Mutations in a nanobody designed against a putative restriction endonuclease domain

The target is a putative restriction endonuclease domain-containing protein from Steroidobacteraceae, possibly represented here by a single domain. The binding site lies near its N terminus, on a helical stretch and the flanking loops.

Target sequence: MATNAIDVKKYSPYRFSIEQYYRMAEVGLLAPDARTELIEGEICDMPPIGSRHAATVSWMHRQLLKAVGDRALVFEQSPLRLSRHSEPQPDLMLLRPRRDHYSEAHPTARDALLVIEVCDSSWLYDREVKMPLYAAYGVREAWLVDIGVKTLNCFGAPHGGAFVEQTSMQIPGSLAVPSLDVHVNLARLFSFADYSVS

Starting nanobody sequence: QVQLVESGGGLVQAGGSLRLSCVVSGSTLDYNVHGWYRQAPGKQRELVAAIINDSLLWYVDSVKGRFTISKDNAKKTVYLQMNSLKPEDTADYFCNLNNLDYPELNVWGQGTQVTVSS

Modelled complex:
Amino acid sequence: MATNAIDVKKYSPYRFSIEQYYRMAEVGLLAPDARTELIEGEICDMPPIGSRHAATVSWMHRQLLKAVGDRALVFEQSPLRLSRHSEPQPDLMLLRPRRDHYSEAHPTARDALLVIEVCDSSWLYDREVKMPLYAAYGVREAWLVDIGVKTLNCFGAPHGGAFVEQTSMQIPGSLAVPSLDVHVNLARLFSFADYSVS
Amino acid sequence: QVQLVESGGGLVQAGGSLRLSCVVSGSTLDYNVHGWYRQAPGKQRELVAAIINDSLLWYVDSVKGRFTISKDNAKKTVYLQMNSLKPEDTADYFCNLNNLDYPELNVWGQGTQVTVSS
Repeated sequence: MATNAIDVKKYSPYRFSIEQYYRMAEVGLLAPDARTELIEGEICDMPPIGSRHAATVSWMHRQLLKAVGDRALVFEQSPLRLSRHSEPQPDLMLLRPRRDHYSEAHPTARDALLVIEVCDSSWLYDREVKMPLYAAYGVREAWLVDIGVKTLNCFGAPHGGAFVEQTSMQIPGSLAVPSLDVHVNLARLFSFADYSVS
Repeated sequence: QVQLVESGGGLVQAGGSLRLSCVVSGSTLDYNVHGWYRQAPGKQRELVAAIINDSLLWYVDSVKGRFTISKDNAKKTVYLQMNSLKPEDTADYFCNLNNLDYPELNVWGQGTQVTVSS
């Protein structure tokens, strides 16, 4: 499932900090075409992005931007600094507005109004690793889009290392954007690419 | 205070093997990166293989399956085993020591020449 950015023949007993992770990139240990993220000190490969995944991210980005306007920044496949040892790359984030667009430092959990993961082949990883990670570090709202079974899963109320509120829907409609007084129309989330009515 | 001395280069026929050695003297730290770089005439120096603290291994794609990096802690020596050598592997090979916590630690050996004849 995951591609290997580092050819790991022997597992290290050490966990990497964010600083060590970026140093590895600086010295050439993280190839430019490798897609990795740092999770609890471990370097995790991300699978290649398929066309359906990329299209869904692009479509959602446009809907979210139209809905939020100047009330939030919409970031795509960018780092979220959760701790000294965790910096995942969510598919989409809604962030508190900043004039520098986070150019001075990557956003943290308290900057994130909503984190969105789109999974095509990564359900177990996104559901069992990334959702608890977001909850553990105080991301208040997260959405998980499963392209395969066509569900939108909304997670909230982080408590004790887990999201204690979860809603799943196969036919999303107009949804409230967390922490903002706006709505986003996701009625076509699973049908925007169809040339026929489904 | 850390010094690196390479050896094991030479002339070899295509398809042959060589083992490069890099003797590391001086104190070492956790999170060291031991690397082998190579530089062909007129080309930029490129990282070929690396090992972090005996555990994580990295190889450039062009040498995967042919080259193996390893470390013998008792001998304080880092090896590069080069099998199935090709003329395009011809280069000066350099041992490097870097550290993920101390960016000022960046030590190079003198290099050892590898020539692969066709």

Residues are numbered sequentially along each chain, not by an antibody convention. All structures and outcomes are computed predictions, with no binding measured.

In the starting model, nanobody Y31 (CDR1) and N53 (CDR2) meet target Y14, while V33, I52 and W58 gather around target L29. In CDR3, L100 rests against target F16, Q20, R23 and M24, and N98 and D101 hydrogen-bond to target R23 and Q20, respectively. All mutations are in the nanobody. Each mutant is built on and compared with the template, the best design up to that point.

S55G, in CDR2, is predicted to be tolerated. Removing the side chain ends a contact with target P13, and the nanobody shifts. Y31 loses its hold on target Y14, R15 and F16, while framework Y37 gains a hydrogen bond to the target V27 backbone and L47 reaches target L29. These changes appear to cancel, and the template stays.

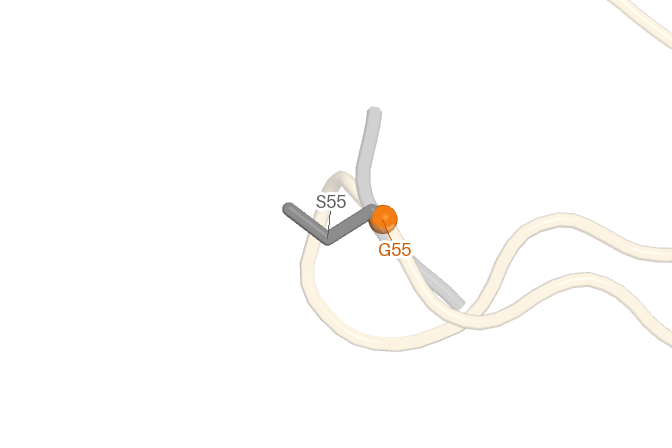
S55G, with the old binder laid onto the new pose and no target residue near enough to draw; close-ups show old side chains in gray, new ones in orange and target residues in blue. Each close-up shows one of several predicted models, with close polar atoms joined by dashes; the text goes by what most predictions agree on, which may be fewer bonds.

Y31S+L57N+D101L+P103W is expected to reduce affinity sharply. It removes the aromatic ring lying against target Y14, F16 and Q20, the leucine touching target K9 and the carboxylate bonded to Q20, and adds bulk near target R23. No reliable pose emerges, so these losses are only possible causes.

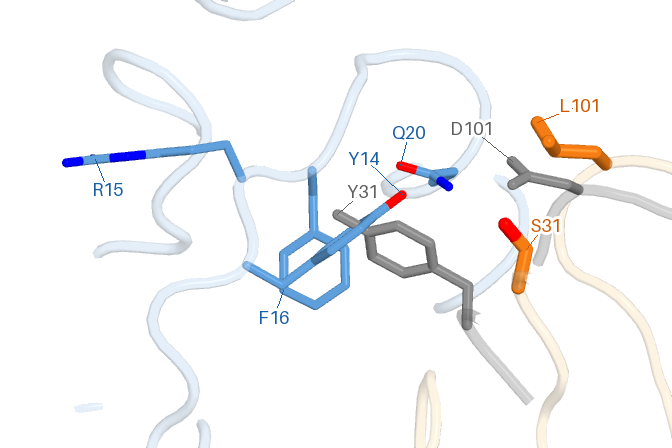
Y31S and D101L with target Y14, R15, F16 and Q20.

D54M+L56I+D101S+P103A also scores far below the template, and its placement is uncertain. D54 has no lasting target contact and P103 only grazes target R23. Likelier causes are the reshaping of L56, which sits against target V8, S12 and F16, or the loss of the D101 bond to target Q20.

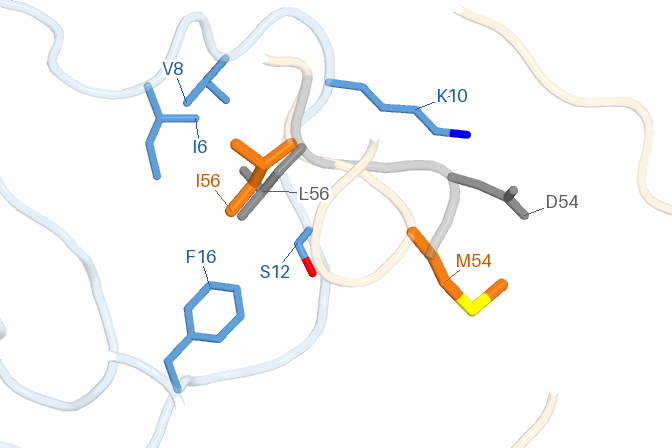
L56I and D54M, laid onto the earlier pose, with target V8, S12 and F16.

Y31G+Y59F+L100M+D101Y is predicted to be severely damaging. Although Y59 is not a steady contact, the other three residues all meet target Q20. Deleting a ring, making the central leucine more flexible and replacing an acid with an aromatic could each disturb that cluster, but the model gives no dependable arrangement to inspect.

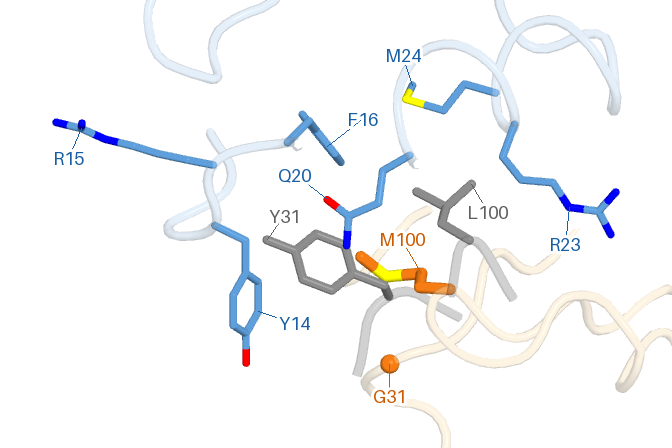
L100M and Y31G, laid onto the earlier pose, with target Y14, F16, Q20 and M24.

V33F+S55G+N99S+P103S is expected to enhance affinity and becomes the template. In CDR1, the larger F33 covers target V27 as well as L29, a good match of nonpolar surfaces. In CDR3, light contacts with target R23 give way to a backbone hydrogen bond from S99 and closer packing by S103. The pose shifts, with the same Y31 losses and framework gains seen for S55G alone. Since that mutation is neutral by itself, the benefit probably involves one or more of the other three.

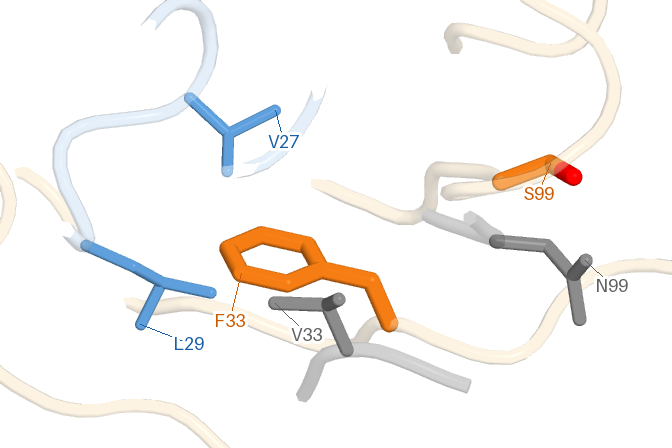
V33F and N99S with target V27 and L29.

N98K+S99W+L100D+D101F is predicted to destabilize the complex greatly, leaving no trustworthy pose. N98 and S99 both hydrogen-bond to target R23, and lysine would bring a like charge beside that arginine. Aspartate would put a charge where L100 lies against target M24, and phenylalanine cannot reproduce the D101 bond to target Q20.

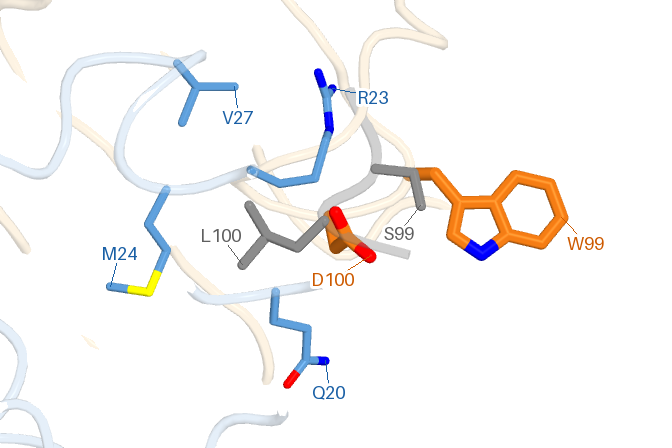
S99W and L100D, laid onto the earlier pose, with target Q20, R23, M24 and V27.

L29E+G55V+Y102R+S103P scores about level with the template and is not kept. Nanobody positions 29, 55 and 102 make no persistent target contact before or after, which may explain their tolerance. The restored proline still lies against target R23, suggesting that this contact does not require serine.

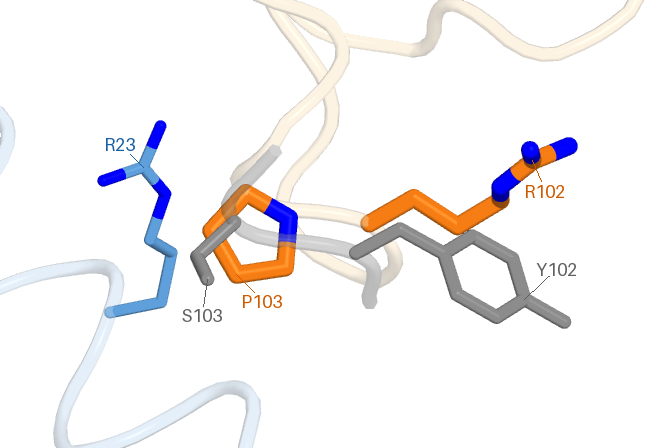
S103P and Y102R with target R23.

N53I is predicted to bind better and is carried forward. In the template, this CDR2 asparagine only brushes target Y14. Isoleucine packs against that residue, the pose adjusts, and neighboring I52 gains contact with target F16. The benefit belongs to this single mutation, plausibly because a branched hydrocarbon suits the aromatic patch better than a poorly engaged amide does.

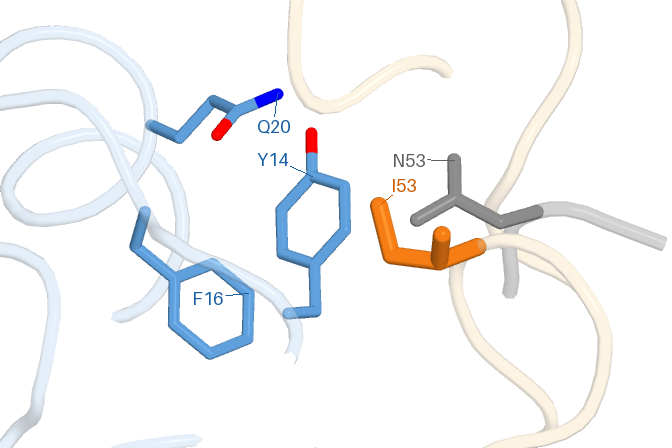
N53I with target Y14, F16 and Q20.

I52F+L56Y+S99D+S103T is predicted to bind much worse, with no well-defined pose. I52 fits between target F16 and L29, and L56 lies at the edge of the aromatic patch, so two new rings may crowd CDR2. The other mutations alter residues that contact target R23, and an acid at 99 does not rescue the combination despite the nearby positive charge.

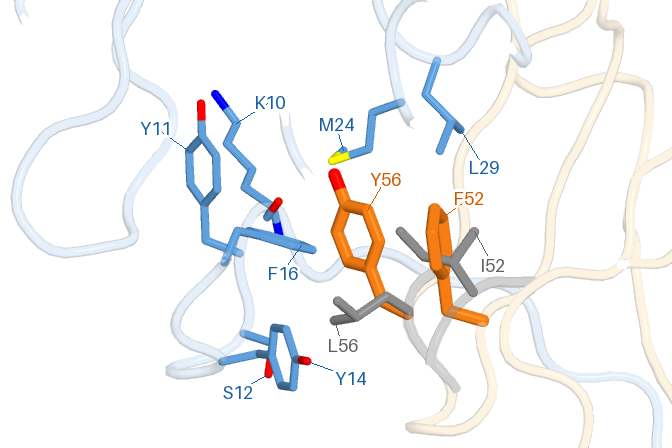
I52F and L56Y, laid onto the earlier pose, with target Y14, F16, M24 and L29.

L57H+S99Y+L100D+D101L scores far below the template. L57 only skims target A5 and D7, so suspicion falls mainly on CDR3, where S99 is enlarged beside target R23, L100 becomes charged and D101 loses the group that bonds to target Q20. Without a credible pose, this remains an inference.

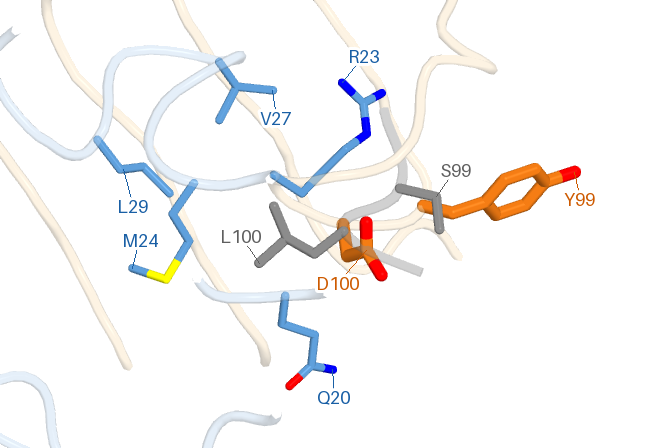
L100D and S99Y, laid onto the earlier pose, with target Q20, R23, M24 and V27.

L56I+N98A+Y102E+N106D is predicted to be advantageous and becomes the template. Alanine gives up the N98 hydrogen bond to target R23, but D106 forms a salt bridge with that arginine and E102 lightly touches it. Neither CDR3 position had a steady contact before. I56, like the leucine, stays marginal to target Y14 and F16. Charge pairing is a plausible source of the gain, although no mutant isolates it. L56I also appeared in an earlier damaging combination, a reminder that a group's outcome need not describe each member.

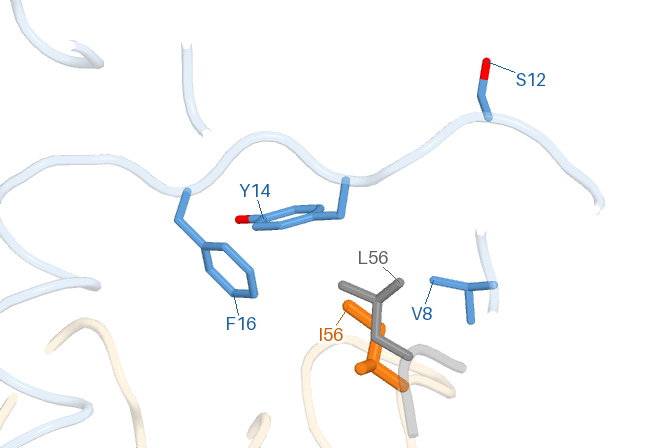
L56I with target V8, S12, Y14 and F16.

I52V+W58N+Y59M+A98L is expected to reduce affinity substantially, and the model cannot place it with confidence. I52 and W58 both cover target L29, so shortening one and replacing the other with a small amide probably strips nonpolar contact. Leucine at 98 may also crowd target R23, while Y59 has no steady contact to lose.

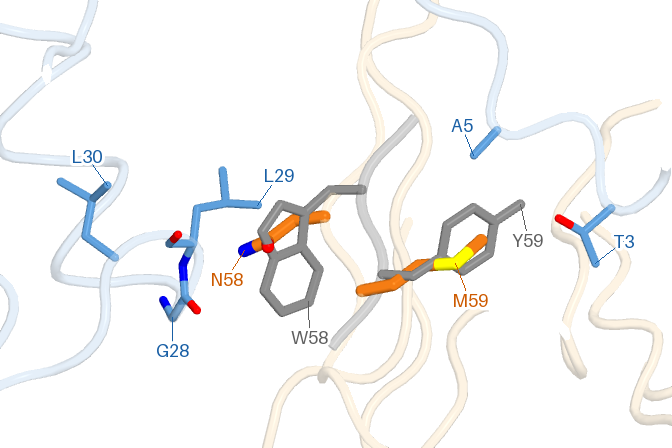
W58N and Y59M, laid onto the earlier pose, with target G28, L29 and L30.

I53T+I56P+E102G+D106E is predicted to destabilize the complex markedly. In the shifted pose, the more polar T53 only grazes target Y14. E106 keeps its charge but loses the salt bridge to target R23, suggesting that side-chain length matters. G102 remains marginal, and new packing of P56 on target F16 does not compensate. The weakened contacts are those introduced by N53I and N106D, consistent with both being useful.

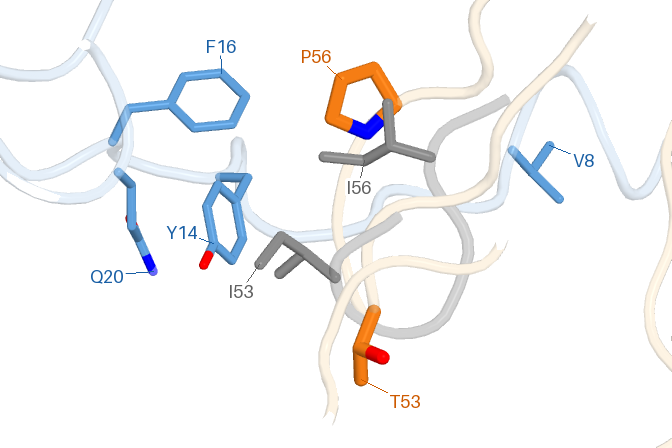
I56P and I53T with target V8, Y14, F16 and Q20.

D30E is predicted to leave affinity essentially unchanged and is not adopted. Neither acid makes a lasting target contact from this CDR1 position, so the extra methylene presumably has little to affect.

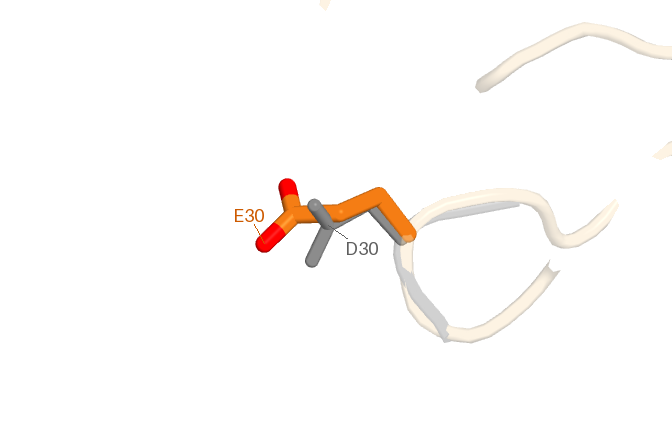
D30E, with no target residue near enough to draw.

I53L+G55K+L100F+S103T is predicted to be strongly damaging and yields no convincing pose. Phenylalanine may be too bulky for the space L100 fills against target Q20, R23 and M24. The mutant also reshapes the contacts with target Y14 at 53 and R23 at 103, and adds a charge at the noncontacting position 55, so the cause is unresolved.

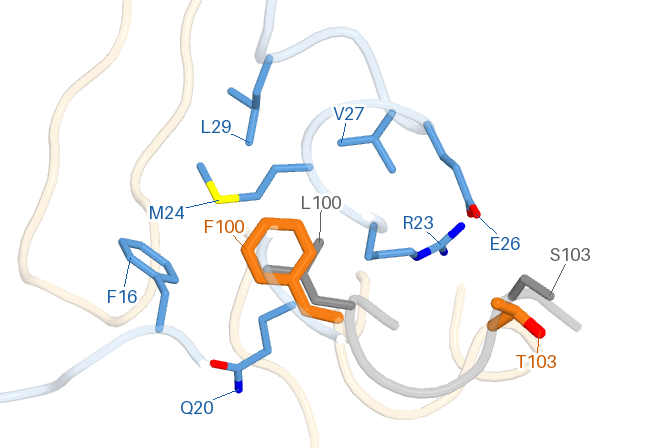
L100F and S103T with target F16, Q20, R23 and M24.

The best design overall carries V33F+N53I+S55G+L56I+N98A+N99S+Y102E+P103S+N106D. It is predicted to bind far better than the starting nanobody, with moderate confidence in the modelled interface.

Final nanobody sequence: QVQLVESGGGLVQAGGSLRLSCVVSGSTLDYNFHGWYRQAPGKQRELVAAIIIDGILWYVDSVKGRFTISKDNAKKTVYLQMNSLKPEDTADYFCNLASLDESELDVWGQGTQVTVSS

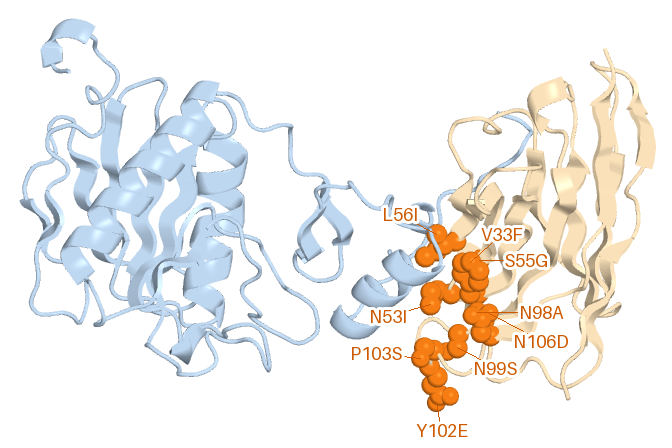
The final complex, with the target in pale blue, the nanobody in pale orange and side chains that differ from the start as orange spheres.

The predictions favor nonpolar cover for two target patches. Target V27 to L29 takes the aromatic F33 and W58 together with framework L47, while Y37 hydrogen-bonds to the V27 backbone. Target Y14 and F16 suit the branched aliphatic I53 and I52, and N53I is the only gain traced to one mutation. Along the helix, the models favor leucine at nanobody position 100 against target Q20, R23 and M24, and aspartate at 101 bonded to Q20. Around target R23, they favor aspartate at 106 and compact residues at 98, 99 and 103. Nanobody positions 29, 30 and 55 appear more permissive.

The predictions argue against replacing L100 or D101, resizing I52, making positions 53 or 58 small and polar, placing bulk at 98 or 99, and lengthening D106. Each of these changes was tested only alongside others, so the cautions are less certain for any one position than for the combinations.